Designing a nanobody against phage regulatory protein Rha

The target is phage regulatory protein Rha from Eubacteriales, possibly a single domain of it: MNELTVINHNGQLLIDSREVARITDKDHSNLMRDIRGYIDILDTPDSNLKAANFFIESTYMDRQNQERRCYLLTRKGCDMVANKMTGEKGGEMI

The starting nanobody, numbered sequentially along its chain: QVQLVESGGGLVQVGGSLRLSCVVSGSISDLPIIGWYRQAPGKRREMVADILRGGNAEYAGSVKGRFTISRDNAKKTSYLQMNNVKPEDTGVYYCRLSNGEVYWGQGTQVTVSS

Computed backbone of the complex, before any changes:
């Protein structure tokens, strides 16, 4: 139940945003909103950055068998989310 | 090998309607997430709407109630019905497909005039 579920996609390890939300004790809807904000920053017209290097859009079927949106996070995506959460939690600890 | 071709753009009067189409072709059989983005000059490209394979759609707040996205899975086509258009809807409209990779069309210009 506490195992990290990792997806292998063409040699790249990806983690489902639902799993990231579970591990970090964060609401999945709030995490999705945060990631969309990060994608908006990464996908600027003048940037060499590519949001797909961090977050890959995907879907899943929820418990009511309704199709829902999620993200698959690369290592860079996980690092970005972790840094933002650390900053927020670090500020509260100080 | 995957191409997205937009059509239906053009000049439309304030309060009018316009329907955009995006046809997906190439070596792809499944369109999990297809949608529309737009970009006005000097602004970032922004999401307008997208729709999942099963028909679940999301919209930007600025277009809710005015725009409707739909799809025809058999034709690999997405439609954006734009009603009650406003000057701020002016921009280049891009079709976007996400299936683990992201594909963009070349865009179609929509110009709203008074």
């Amino acid at each position: 139940m506490n195992e990290l579920t990792v997806i292998n996609h063409n040699g790249q390890l990806l983690i489902d945003s639902r799993e990231v939300a579970r591990i970090t004790d964060k609401d999945h809807s709030n995490l999705m909103r945060d990631i969309r904000g990060y994608i908006d920053i990464l996908d600027t017209p003048d940037s060499n950055l590519k949001a797909a290097n961090f977050f890959i859009e995907s879907t899943y079927m929820d418990r009511q068998n309704q199709e829902r949106r999620c993200y698959l996070l690369t290592r860079k995506g996980c690092d970005m989310v972790a840094n933002k959460m650390t900053g927020e939690k670090g500020g509260e600890m100080i | 090998q995957v191409q997205l071709v937009e059509s239906g753009g053009g000049l439309v009067q304030v309060g009018g309607s316009l329907r955009l189409s995006c046809v997906v072709s190439g070596s792809i059989s499944d369109l999990p997430i297809i949608g529309w983005y737009r970009q006005a000059p000097g602004k970032r490209r922004e999401m307008v709407a997208d729709i999942l394979r099963g028909g679940n759609a999301e919209y930007a707040g600025s277009v809710k109630g005015r725009f409707t996205i739909s799809r025809d899975n058999a034709k690999k086509t997405s439609y954006l019905q734009m009603n009650n258009v406003k000057p701020e809807d002016t921009g280049v409209y891009y079709c976007r497909l996400s299936n683990g990779e992201v594909y963009w069309g070349q865009g179609t210009q929509v110009t709203v005039s008074s």

All structures and binding effects here come from computation rather than measurement.

1. Arg53Val sharply decreases predicted affinity. In the starting design, Arg53 in CDR2 forms a salt bridge with the target's Glu67. Valine is short and uncharged, so it cannot replace that pairing, which may be why the model finds no convincing placement for the variant.

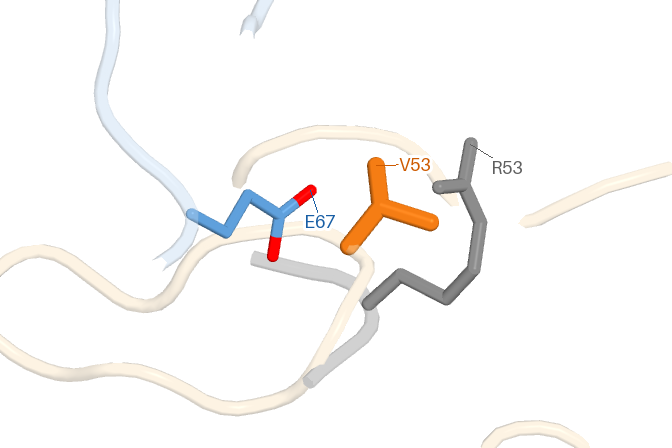
Arg53Val beside the target's Glu67, with the old side chain in gray, the new one in orange and target residues in blue. The close-ups each come from a single predicted structure, whose polar contacts are dashed; the text counts only contacts that most of the models share.

2. With Ile51Tyr/Ala57His/Glu58Trp, the nanobody is far less likely to bind, by the model. Of these CDR2 residues, Ile51 and Ala57 only graze the target's Arg69, while Glu58 packs against it and forms a salt bridge. No reliable complex emerges, perhaps because three bulkier side chains are hard to fit around one arginine.

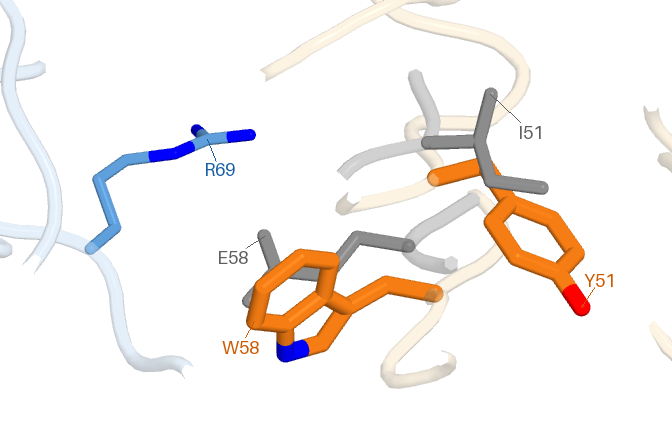
Glu58Trp and Ile51Tyr with the target's Arg69.

3. Leu52Pro/Gly54Leu/Ala57Val brings a large decrease in predicted affinity. Leu52 lies against the target's Thr59, Glu67, Arg68 and Arg69, and Gly54 makes a backbone hydrogen bond with Glu67. Proline restricts the backbone, as does giving up glycine, so a distorted CDR2 could explain why the variant's position is uncertain.

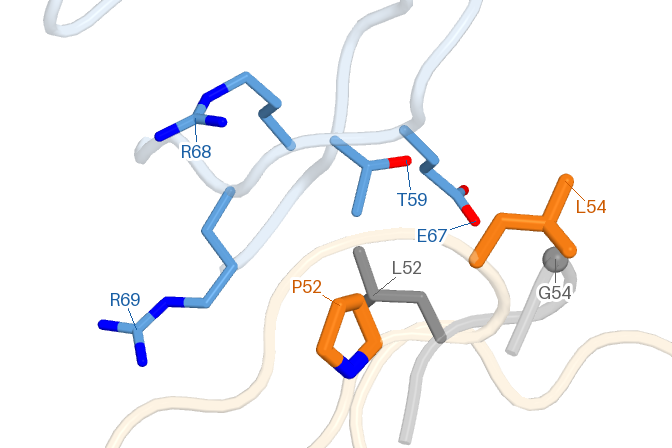
Leu52Pro and Gly54Leu with the target's Thr59, Glu67, Arg68 and Arg69.

4. Ser98His makes binding much less likely, by the model. Ser98 in CDR3 packs against and hydrogen-bonds to Glu57, on a strand of the target. Histidine can form hydrogen bonds too, but its ring may need more room than this spot offers, and the variant does not dock convincingly.

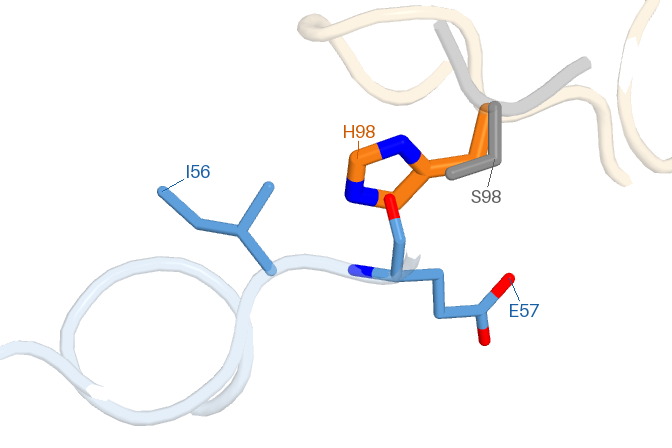
Ser98His with the target's Ile56 and Glu57.

5. For Ile51Leu/Leu52Gly/Ala57Pro, predicted affinity decreases steeply. Glycine removes the side chain that covered the target's Thr59 and Glu67 to Arg69, while the other edits alter CDR2 residues that hardly reach Arg69. Lost packing or a changed loop shape could each account for the absence of a dependable complex.

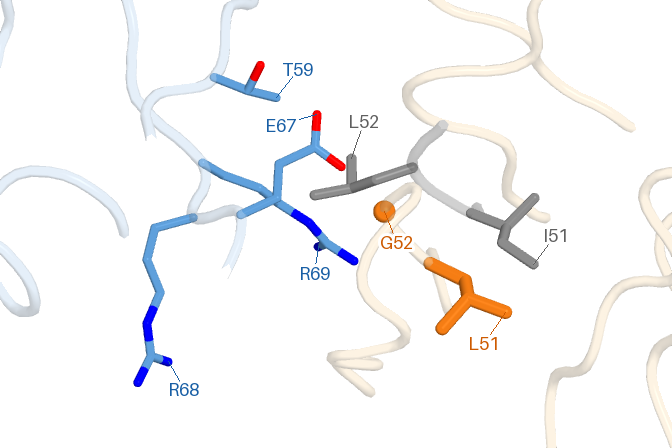
Leu52Gly and Ile51Leu with the target's Thr59, Glu67, Arg68 and Arg69.

6. Ser98Glu also greatly decreases predicted affinity, and the model cannot place the variant with confidence. The serine that bonded to the target's Glu57 becomes a longer, negatively charged residue. Repulsion between the glutamates is plausible, but the histidine result suggests that size matters as well.

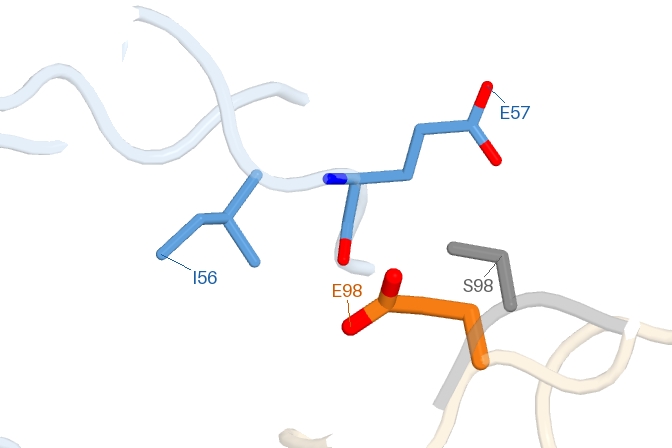
Ser98Glu with the target's Ile56 and Glu57.

7. Arg53Lys/Gly54Tyr/Ser98Gln is less likely to bind, by the model. Lys53 keeps the positive charge but trades the salt bridge to the target's Glu67 for a backbone hydrogen bond. Tyr54 retains its own backbone bond to Glu67 and adds packing, and Gln98 packs on the target's Glu57 while bonding to the backbone of Phe55 and Glu57. Elsewhere, the binder's Ile33 moves from Glu57 to Arg69, and its Leu52 loses Arg69. The new contacts apparently do not make up for the losses.

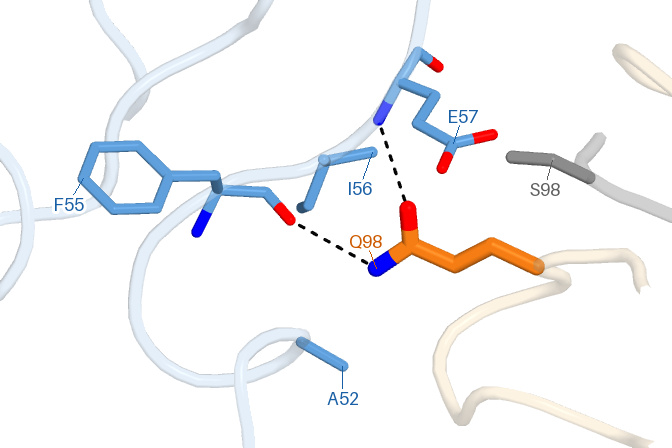
Ser98Gln with the target's Ala52, Phe55, Ile56 and Glu57.

8. Ile51Glu/Leu52Arg/Gly100Ile leaves predicted affinity far lower, with no trustworthy complex. Two hydrophobic CDR2 residues become charged, and Arg52 could be repelled by the target's Arg68 and Arg69. In CDR3, isoleucine adds bulk where Gly100 just brushed the target's Ile56 and Glu57. Any of the three edits could be responsible.

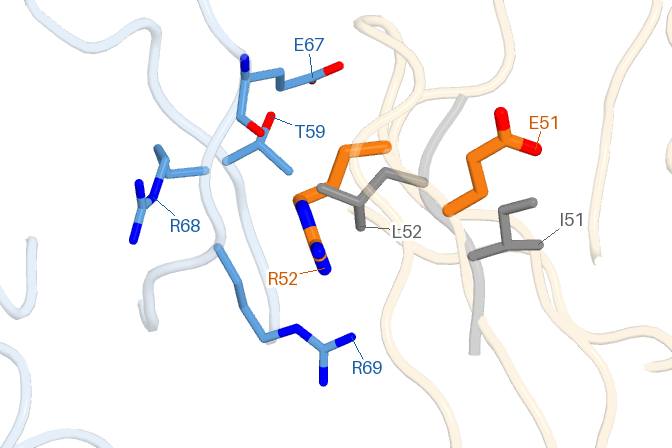
Leu52Arg and Ile51Glu with the target's Thr59, Glu67, Arg68 and Arg69.

9. With Leu52Val/Glu58Leu/Arg96Leu, predicted affinity increases, and this variant becomes the running best. Val52 keeps the packing on the target's Thr59, Glu67 and Arg69 but loses Arg68. Leu58 still lies against Arg69, without the salt bridge, and Leu96 in CDR3 has no lasting contact where arginine paired with the target's Glu57. The nanobody shifts: Ile33 gains the target's Ser58, and framework residues Gln39 and Arg44 bond to the target's Asn48 and Asp40. The binder's Asn56 loses its bond to Glu67, and Ser98 now holds Glu57 only by that residue's backbone. The new seating may outweigh the two salt bridges given up, though no single edit can be credited.

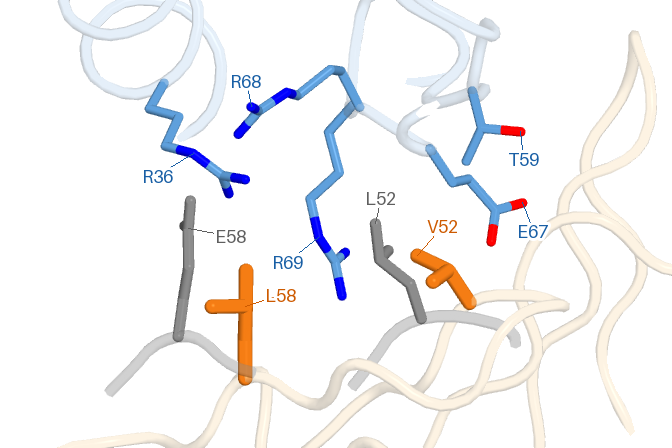
Leu52Val and Glu58Leu with the target's Arg36, Thr59, Glu67, Arg68 and Arg69.

10. Ser98Met, made on this new running best, strongly decreases predicted affinity. Methionine lacks the hydroxyl that can bond to the backbone of the target's Glu57, and no clear binding arrangement appears. Like histidine and glutamate, it is larger than serine, which again suggests a tight space.

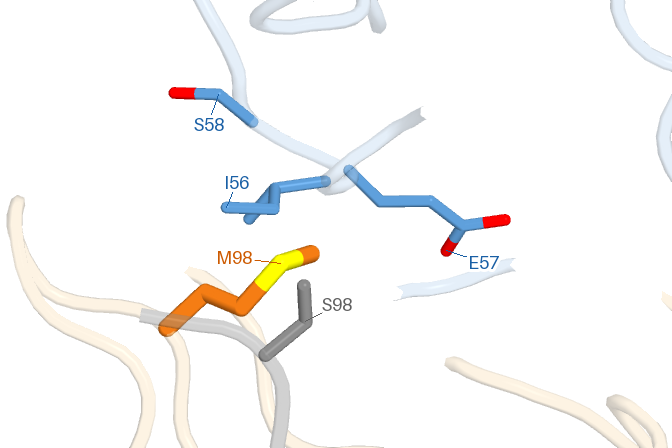
Ser98Met with the target's Ile56, Glu57 and Ser58.

11. By the model, Val102Ala is much less likely to bind. Val102 in CDR3 rests on Ala52, in a helix of the target. Alanine probably falls short of this small hydrophobic contact, and the variant has no well-defined placement.

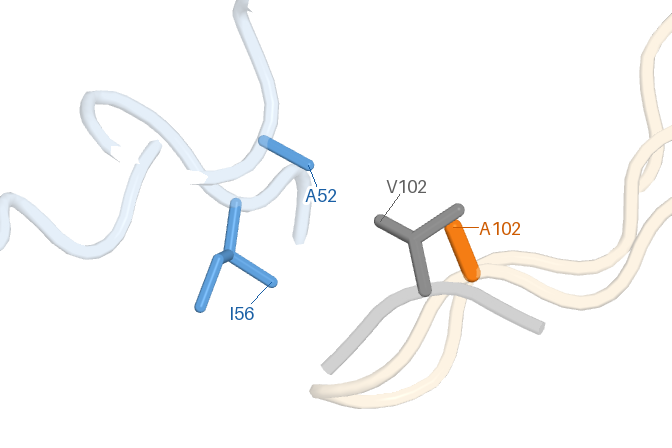
Val102Ala with the target's Ala52 and Ile56.

12. Asn99Ala increases predicted affinity and is carried forward in the running best. At this CDR3 position, both side chains make only glancing contact with the target's His9. Meanwhile, the binder's Gln39, Arg44 and Asn56 lose their bonds to the target's Asn48, Asp40 and Arg69, respectively. The contacts do not explain the gain.

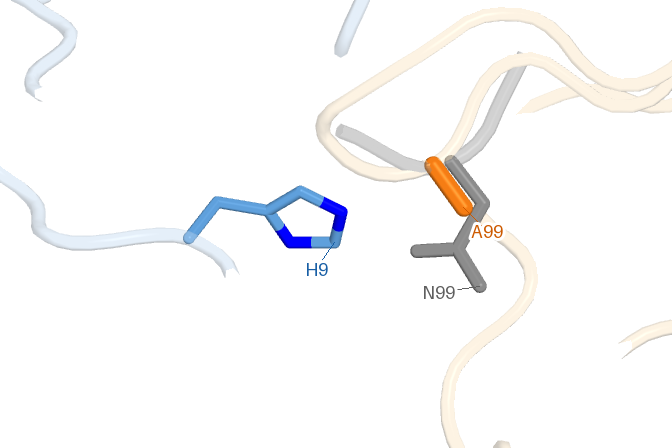
Asn99Ala with the target's His9.

13. Arg53Gln/Gly55Lys/Glu101Val makes binding far less likely, by the model, and yields no credible complex. In the running best, Arg53 bonds to the target's Thr59 as well as pairing with Glu67, and Glu101 in CDR3 packs against and hydrogen-bonds to the target's His9. Gly55 in CDR2 has no consistent contact. Glutamine drops the charge and valine has no polar group, so two anchors are probably weakened together.

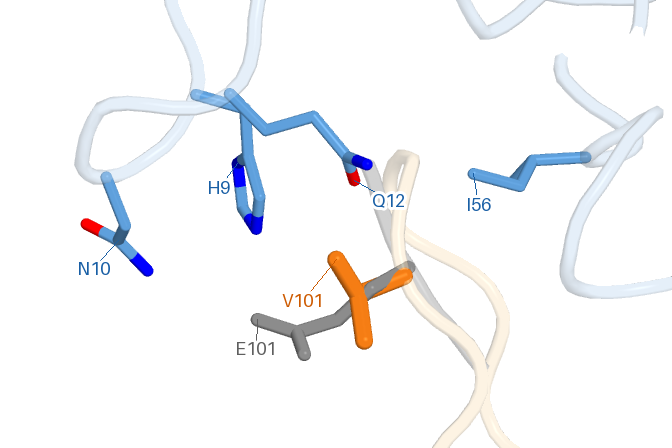
Glu101Val, laid onto the earlier design's pose, with the target's His9, Asn10, Gln12 and Ile56.

14. Predicted affinity decreases with Val52Leu/Leu58Glu/Ala99Asn, which restores three starting residues and keeps Leu96. Leu52 touches the same target residues as valine, Glu58 regains its salt bridge with the target's Arg69, and Asn99 makes a backbone hydrogen bond with the target's His9. However, Arg53 loses the target's Thr59, and Glu101 moves its hydrogen bond from His9 to Asn10, while Val102 adds packing on the target's Ile56. Recovering a salt bridge is not enough here, and Arg96Leu alone does not match the running best.

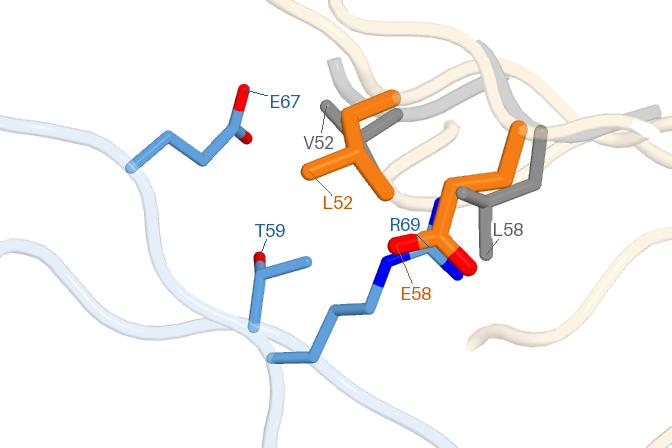
Val52Leu and Leu58Glu with the target's Thr59, Glu67 and Arg69.

15. Ser98Ile/Glu101Tyr/Val102Leu causes a large decrease in predicted affinity. Ile98 packs on the target's Glu57 but has no bond to its backbone, and Tyr101 leaves the target's His9 and merely skims Ile56. Leu102 keeps the target's Ala52 and adds Ile56. The extra hydrophobic contact seems a poor exchange for two CDR3 hydrogen bonds.

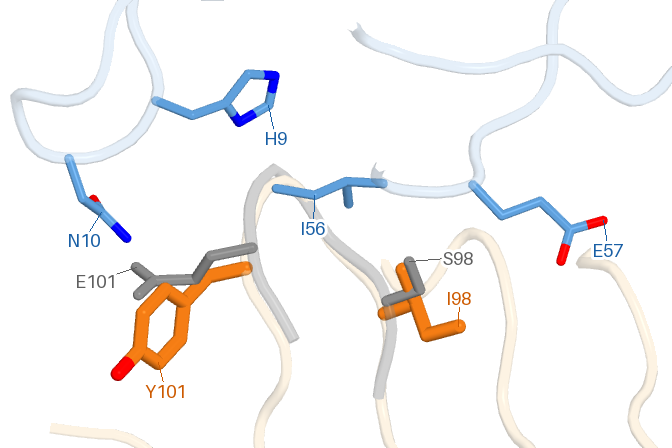
Glu101Tyr and Ser98Ile with the target's His9, Asn10, Ile56 and Glu57.

16. Ile33Phe/Arg53Thr/Gly100Ala is far less likely to bind, by the model, which cannot settle on a complex. Ile33 in CDR1 lies along the target's Glu57, Ser58 and Thr59, and Gly100 lightly touches the target's His9, Leu14, Ile56 and Leu72, so larger residues may crowd both sites. Threonine also removes the charge with which Arg53 engages the target's Glu67, a loss that could be enough by itself.

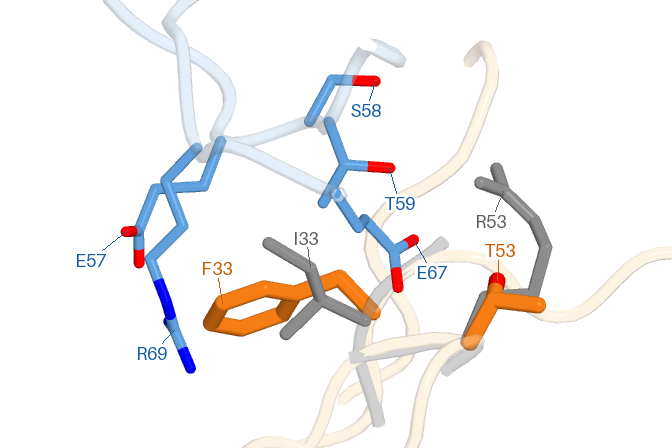
Ile33Phe and Arg53Thr, laid onto the earlier design's pose, with the target's Glu57, Ser58, Thr59, Glu67 and Arg69.

The best design overall is variant 12, carrying Leu52Val/Glu58Leu/Arg96Leu/Asn99Ala. Its predicted affinity is far higher than that of the starting nanobody, and its modelled interface is moderately confident.

Its sequence: QVQLVESGGGLVQVGGSLRLSCVVSGSISDLPIIGWYRQAPGKRREMVADIVRGGNALYAGSVKGRFTISRDNAKKTSYLQMNNVKPEDTGVYYCLLSAGEVYWGQGTQVTVSS

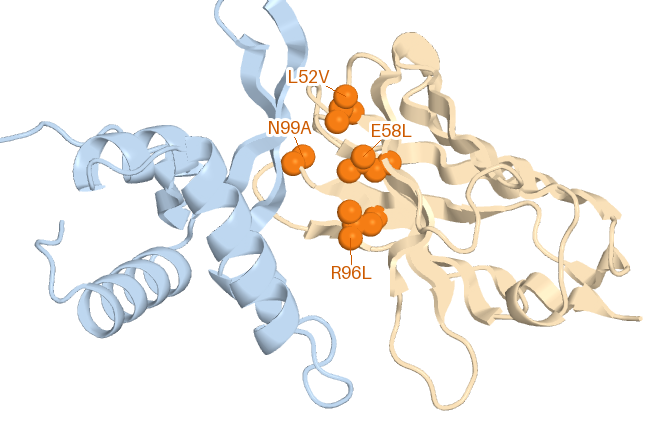
The final complex, with the target in pale blue, the binder in pale orange and the side chains that differ from the start as orange spheres.

Against this target, the predictions favor three binder residues that single edits put to the test: Arg53 reaching the target's Glu67 and Thr59, a small polar Ser98 against the backbone of the target's Glu57, and a hydrophobic Val102 on the target's Ala52. They also favor alanine over asparagine at binder position 99 and, as a set, Val52 and Leu58 against the target's Arg69 together with Leu96.

The other contacts are less directly tested. The binder's Ile33 covers the target's Glu57 to Thr59, and its Asp50, Gly54 and Glu101 bond to the target's Arg69, Glu67 and His9, respectively. From the framework, Arg44 meets the target's Asp43 and Pro45, while Arg45 and Trp104 pack on the target's Leu49.

In the binder, the predictions argue against enlarging residue 98, shrinking residue 102 or removing the charge at 53. Combined edits also suggest avoiding proline, glycine or arginine at 52 and hydrophobic replacements for Glu101. An added salt bridge or hydrogen bond does not guarantee higher predicted affinity, which seems to depend on how the whole nanobody sits on the target.